The target is a DUF192 domain-containing protein from unclassified Elusimicrobiota: MKRLFLVCAALGAVGCRGPVSGAEEASRKAELLRVDDRAVAAVSPVAGARPKFAKTSLTLPDGAVFGVELAATPTEREYGLMFRESLPSNYGMLFVFPERRFLTFWMKNTLVDLDMIFLDEARRITVVYSRVPKSSRTAADSDLARRSGVGRYVLELPGGTAERHGLAPGQTLSFEVP

The starting design is a 65-residue minibinder: MSYKERTEKIIEKYKKEGSKLSDEEAAELANTFFDDGMSEEQVEYALKEMRENGLLPFDLDFRIY

Predicted starting complex, target first:
Amino acid sequence: MKRLFLVCAALGAVGCRGPVSGAEEASRKAELLRVDDRAVAAVSPVAGARPKFAKTSLTLPDGAVFGVELAATPTEREYGLMFRESLPSNYGMLFVFPERRFLTFWMKNTLVDLDMIFLDEARRITVVYSRVPKSSRTAADSDLARRSGVGRYVLELPGGTAERHGLAPGQTLSFEVP
Amino acid sequence: MSYKERTEKIIEKYKKEGSKLSDEEAAELANTFFDDGMSEEQVEYALKEMRENGLLPFDLDFRIY
Repeated sequence: MKRLFLVCAALGAVGCRGPVSGAEEASRKAELLRVDDRAVAAVSPVAGARPKFAKTSLTLPDGAVFGVELAATPTEREYGLMFRESLPSNYGMLFVFPERRFLTFWMKNTLVDLDMIFLDEARRITVVYSRVPKSSRTAADSDLARRSGVGRYVLELPGGTAERHGLAPGQTLSFEVP
Repeated sequence: MSYKERTEKIIEKYKKEGSKLSDEEAAELANTFFDDGMSEEQVEYALKEMRENGLLPFDLDFRIY
């Protein structure tokens, strides 16, 4: 029964996918359960070298253009923006998942406040969390801010950016991903 | 009330109504669970039970990013 939430900690790399209910989604769930790549704790972590993230541009609904790093592999997504002591104001990270799923993000080793914007398969905003509070290198996991949403992409921006650009559910962003 | 009993009550409610959680409802519920002090394992348990009961129409990713 204990399915590991701490798959990350034990990142022994499992999520599990089986046809639990529903029709098409159950089929796709089998992929989730294949622990991938097993996301893989095996490889990474917090203390490992920062991945080299690919970069692209992303355009907000108001036309503003941002540079974003892409976090598309399990290792990249788990590392994220950890240890960044500052971010440029027109900059961020786009997390890319193979399909829409329920996701939880946290502020582990995240040294700046972030906005977290969840996007569906059509790149439409489903939820915006503004000014998620930063943590520190020594914060206990139980004290970290966490935010959950359903999406295929998650965009992390410097805290306050979403408010400044009026980002809200229902709006669509423009970007290309591989 | 234990997190398991809470989960059962939520499942009962939605089953009586014949409804599923929307994307927004599921996100709000998970955030509320964390805000109420449930551990990651406890939230995972709750979401898995809801999905096994047909209440969640999407995949779950139990990694935290």

The site centers on a target strand running through Phe102, Thr104 and Trp106. The binder's C-terminal tail pairs with it through backbone hydrogen bonds, while binder Ala30, Leu47, Phe58 and Leu60 surround target Phe102. All structures and binding effects here are computed; none of these binders has been made or assayed.

## Mutant 1: I64L

Ile64, in the binder's tail, touches target Thr104, Phe105 and Trp106. With leucine, predicted affinity rises, and this mutant becomes the current lead. Leu64 keeps Thr104 and Trp106 but leaves Phe105. The binder shifts, its Pro57 gaining a backbone hydrogen bond to target Arg100 and its Phe34 losing contact. Moving the side-chain branch away from the backbone may help the tail settle.

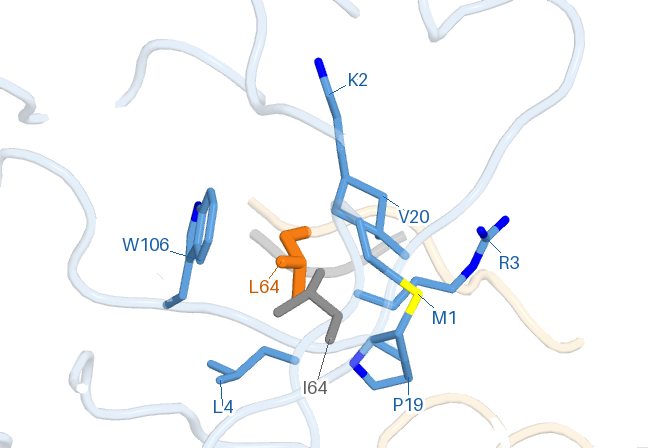
I64L near target Arg3, Leu4 and Trp106, with the old side chain gray, the new one orange and target residues blue. Each close-up shows one of several predicted models, with close polar atoms joined by dashes; some don't hold up in repeat predictions, and the text doesn't count them.

## Mutant 2: F58W

Binder Phe58 lies against target Arg100, Phe102 and Val150. The swap to tryptophan is expected to reduce affinity and is dropped. Trp58 retains only Val150, suggesting that the larger ring fits this space poorly.

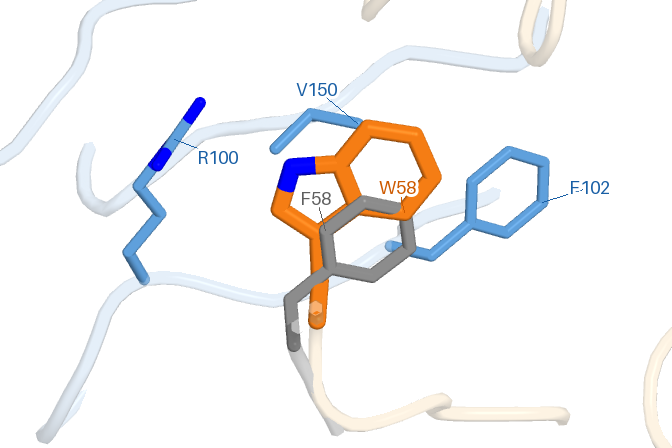
F58W with target Arg100, Phe102 and Val150.

## Mutant 3: S19T/F34Y/D59P

Binder Ser19 and Phe34 have no stable target contacts in the current lead. Asp59 bonds to the backbone of target Phe102 but sits near the like-charged Glu99. Predicted binding is stronger, and all three swaps carry forward.

Pro59 keeps the backbone bond and rests against target Glu99 and Arg101, Tyr34 meets target Arg146, and Thr19 stays free. Proline plausibly removes repulsion and stiffens the tail, although no single swap can be credited.

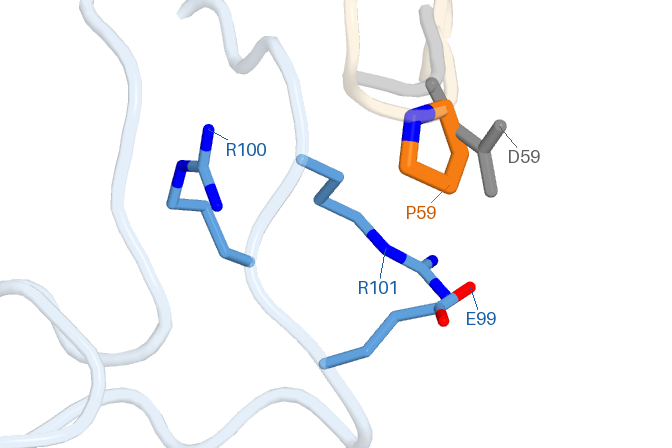
D59P with target Glu99, Arg100 and Arg101.

## Mutant 4: Y34L/P59D/L64I

These swaps replace binder Tyr34, which touches target Arg146, and revert Pro59 and Leu64 along the target strand. Predicted affinity falls sharply, so the current lead stands. No reliable binding arrangement emerges; undoing earlier changes together may explain the loss.

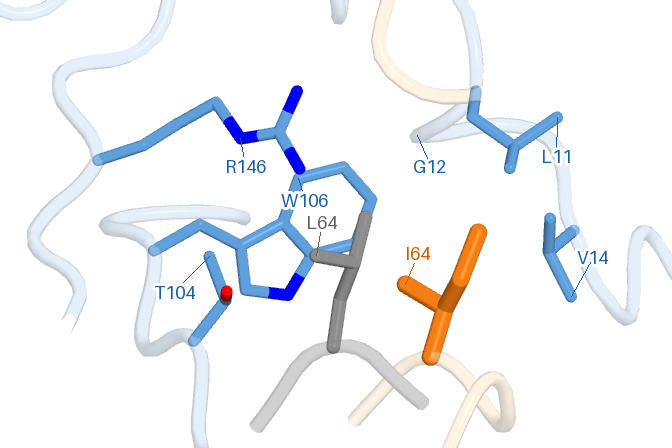
L64I overlaid on the earlier pose, near target Thr104, Trp106 and Arg146.

## Mutant 5: D61P

Binder Asp61 forms a salt bridge with target Arg101, touches Leu103 and bonds to the Phe102 backbone. With proline, predicted binding is much weaker, and the swap is discarded. The complex is too uncertain to read, but proline lacks both the charge and a backbone NH, so it probably disrupts the bridge and the strand pairing.

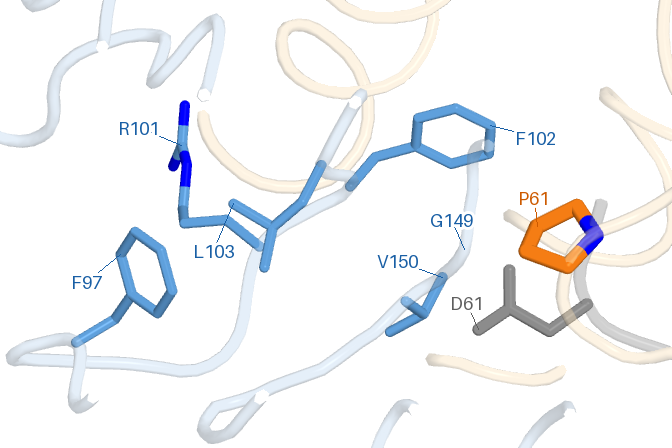
D61P with target Arg101, Phe102 and Leu103.

## Mutant 6: P59G

Binder Pro59 rests against target Glu99 and Arg101. Glycine is expected to reduce affinity greatly, so proline stays. The mutant cannot be placed with confidence. Glycine offers no side chain for packing and may leave the tail too flexible.

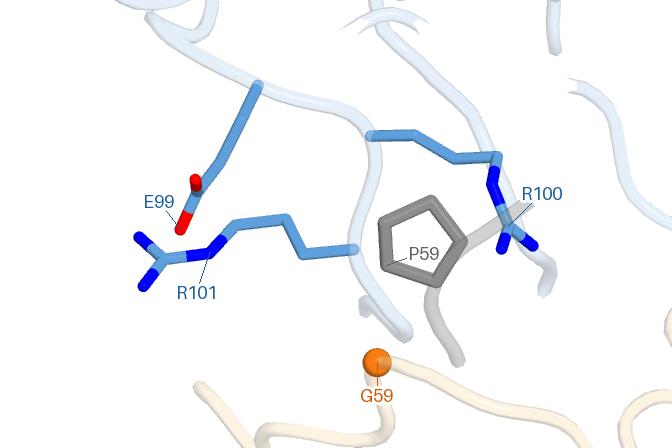
P59G with target Glu99, Arg100 and Arg101.

## Mutant 7: L64V

Binder Leu64 contacts target Thr104 and Trp106. With valine, predicted affinity falls steeply, and leucine is retained. Val64 also touches target Phe105, as isoleucine does, while binder Tyr65 loses target Leu103. Valine and isoleucine both branch at the beta carbon, a shape that may seat the tail less well.

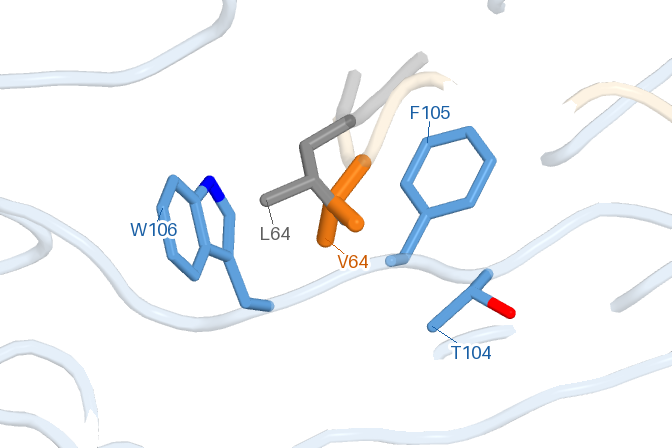
L64V with target Thr104, Phe105 and Trp106.

## Mutant 8: N31F

Asn31, in the binder's second helix, hydrogen-bonds to target Tyr129 and the Ser148 backbone. Predicted binding is far weaker with phenylalanine, which is rejected. The ring instead meets target Phe5 and Phe102, and binder Ala30 loses its contact with Phe102. A bulky aromatic group seems to displace the helix.

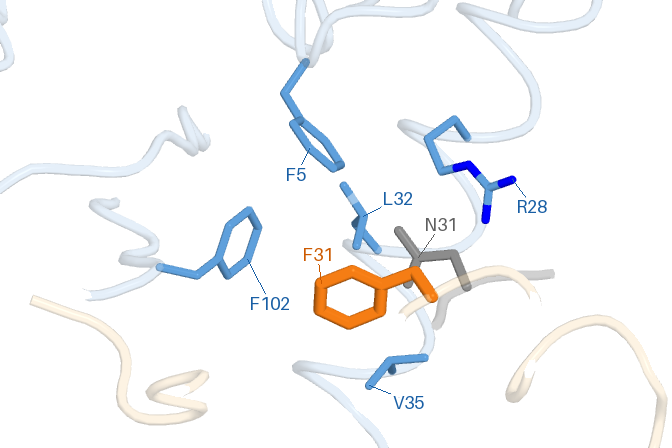
N31F with target Phe5 and Phe102.

## Mutant 9: N31D/P59D/L64I

Binder Asn31, the partner of target Tyr129 and Ser148, becomes acidic, while Pro59 and Leu64 revert along the strand. Predicted affinity falls markedly, leaving the current lead in place. Asp31 bonds only to Tyr129, Asp59 again lies near target Glu99, and Ile64 regains target Phe105 as binder Tyr65 loses Leu103. Any of these changes could contribute.

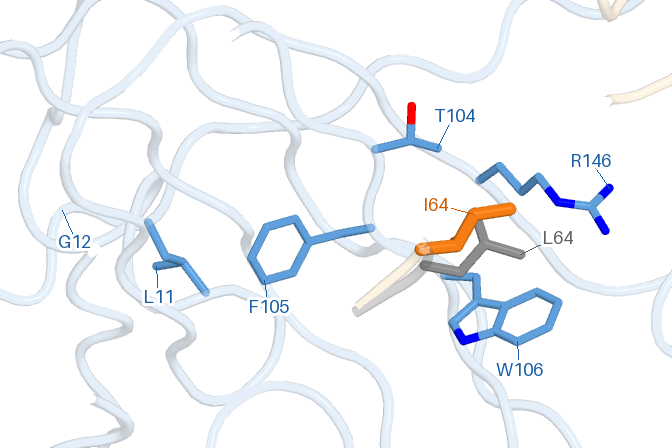
L64I with target Thr104, Phe105 and Trp106.

## Mutant 10: N31E/F58S/L64I

This mutant alters the binder's hydrogen-bonding Asn31, its Phe58 beside target Phe102 and Val150, and its Leu64 beside target Trp106. The set is expected to reduce affinity substantially and is not kept. No dependable pose results. Losing the aromatic packing at position 58 is one plausible cause, inseparable here from the other swaps.

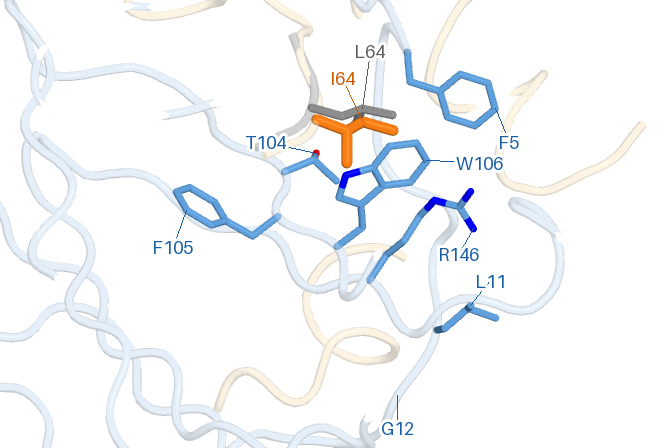
L64I near target Thr104, Trp106 and Arg146.

## Mutant 11: R6Q/M38Y/E40D

Binder Arg6 and Met38 make no lasting target contact, while Glu40, in the third helix, forms a salt bridge with target Arg146. Predicted affinity rises, making this the current lead. Asp40 keeps the bridge, Gln6 and Tyr38 remain unengaged, and binder Asn31 now also packs against target Ser148. The shorter acid may adjust the binder's seating, but the contacts do not reveal which swap matters.

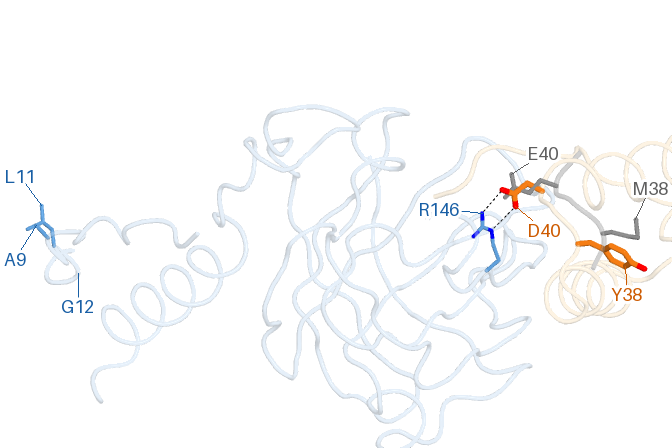
E40D and M38Y near target Leu11 and Arg146.

## Mutant 12: N31K

Binder Asn31 bonds to target Tyr129 and Ser148. With lysine, predicted affinity is essentially unchanged, and asparagine stays. Lys31 only grazes Tyr129, while binder Ala26 gains contact with target Phe102. The hydrogen bonds thus appear replaceable, and a flexible polar chain may fit where a rigid ring does not.

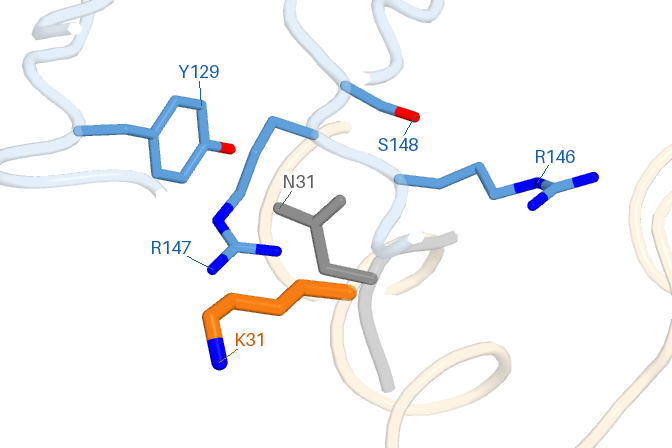
N31K with target Tyr129 and Ser148.

## Mutant 13: A30P/P57G/R63M

Binder Ala30 sits against target Phe102; in the tail, Pro57 brushes target Arg100, and Arg63 brushes target Pro74 and Thr104. Predicted binding is much weaker, and the swaps are dropped. Pro30 touches target Phe102 and Ser148, Gly57 remains peripheral, and Met63 meets target Glu78. These contacts do not explain the loss, but proline may distort the helix and glycine may loosen the tail.

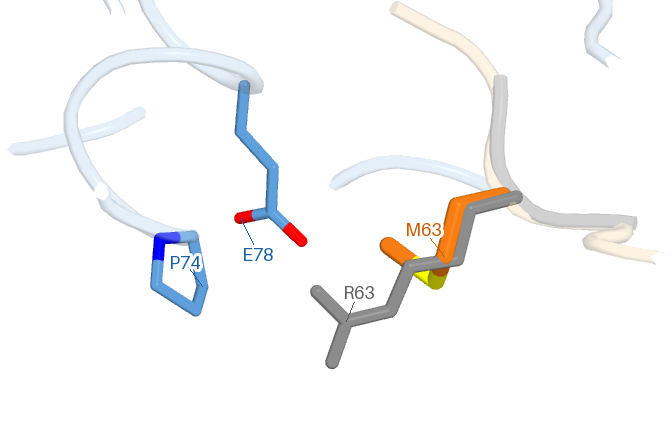
R63M with target Pro74 and Glu78.

## Mutant 14: D23S

Asp23, in the binder's second helix, forms a salt bridge with target Arg100 and touches Val150. Predicted binding is about the same with serine, so the current lead stands. Ser23 keeps only Val150. The bridge seems dispensable, or is offset by a new contact between binder Ala26 and target Phe102.

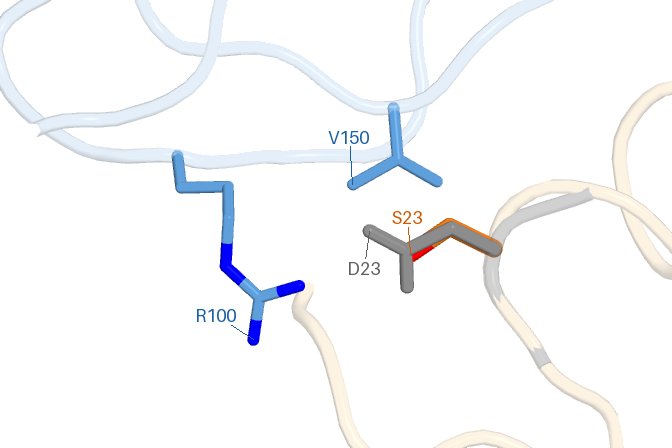
D23S with target Arg100 and Val150.

## Mutant 15: K13F

Lys13, in the binder's first helix, has no consistent target partner. Phenylalanine is expected to enhance affinity and is kept. Phe13 lies against Arg3 and Val7 of the target's N-terminal helix. As the pose adjusts, binder Met1 and Lys9 reach target Leu11, and binder Glu17 forms a salt bridge with Arg3. The ring probably anchors a second contact patch.

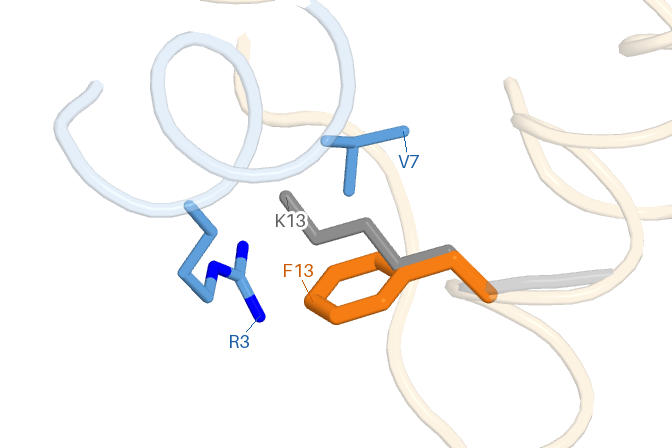
K13F with target Arg3 and Val7.

The best design overall carries R6Q/K13F/S19T/F34Y/M38Y/E40D/D59P/I64L. Its interface is modelled with confidence, and its predicted binding is far stronger than that of the starting design.

Its sequence is: MSYKEQTEKIIEFYKKEGTKLSDEEAAELANTFYDDGYSDEQVEYALKEMRENGLLPFPLDFRLY

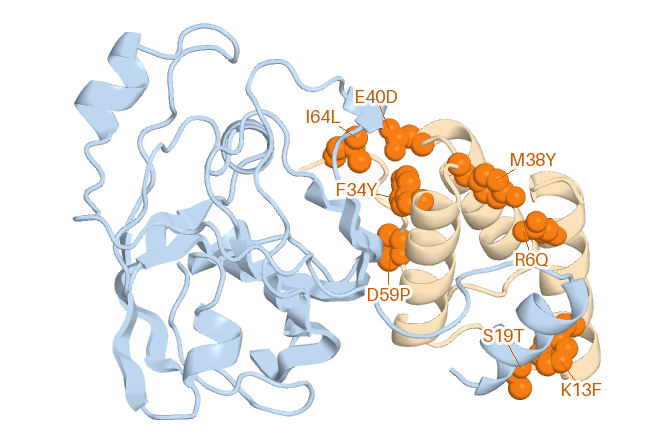
The final complex, with the target pale blue, the binder pale orange and side chains changed from the start shown as orange spheres.

For this target, the predictions favor a binder tail paired with the strand from Phe102 to Trp106. That tail does best with phenylalanine at 58, proline at 59, aspartate at 61 and leucine at 64, with Tyr65 continuing the backbone pairing. A hydrophobic ring at binder position 13 engages the target's N-terminal helix. Binder Tyr34 and Asp40 meet target Arg146, though their support comes only from combined swaps.

Binder position 23 tolerates serine, and 31 tolerates lysine. The predictions argue against tryptophan at 58, glycine at 59, proline at 61, beta-branched residues at 64 and phenylalanine at 31.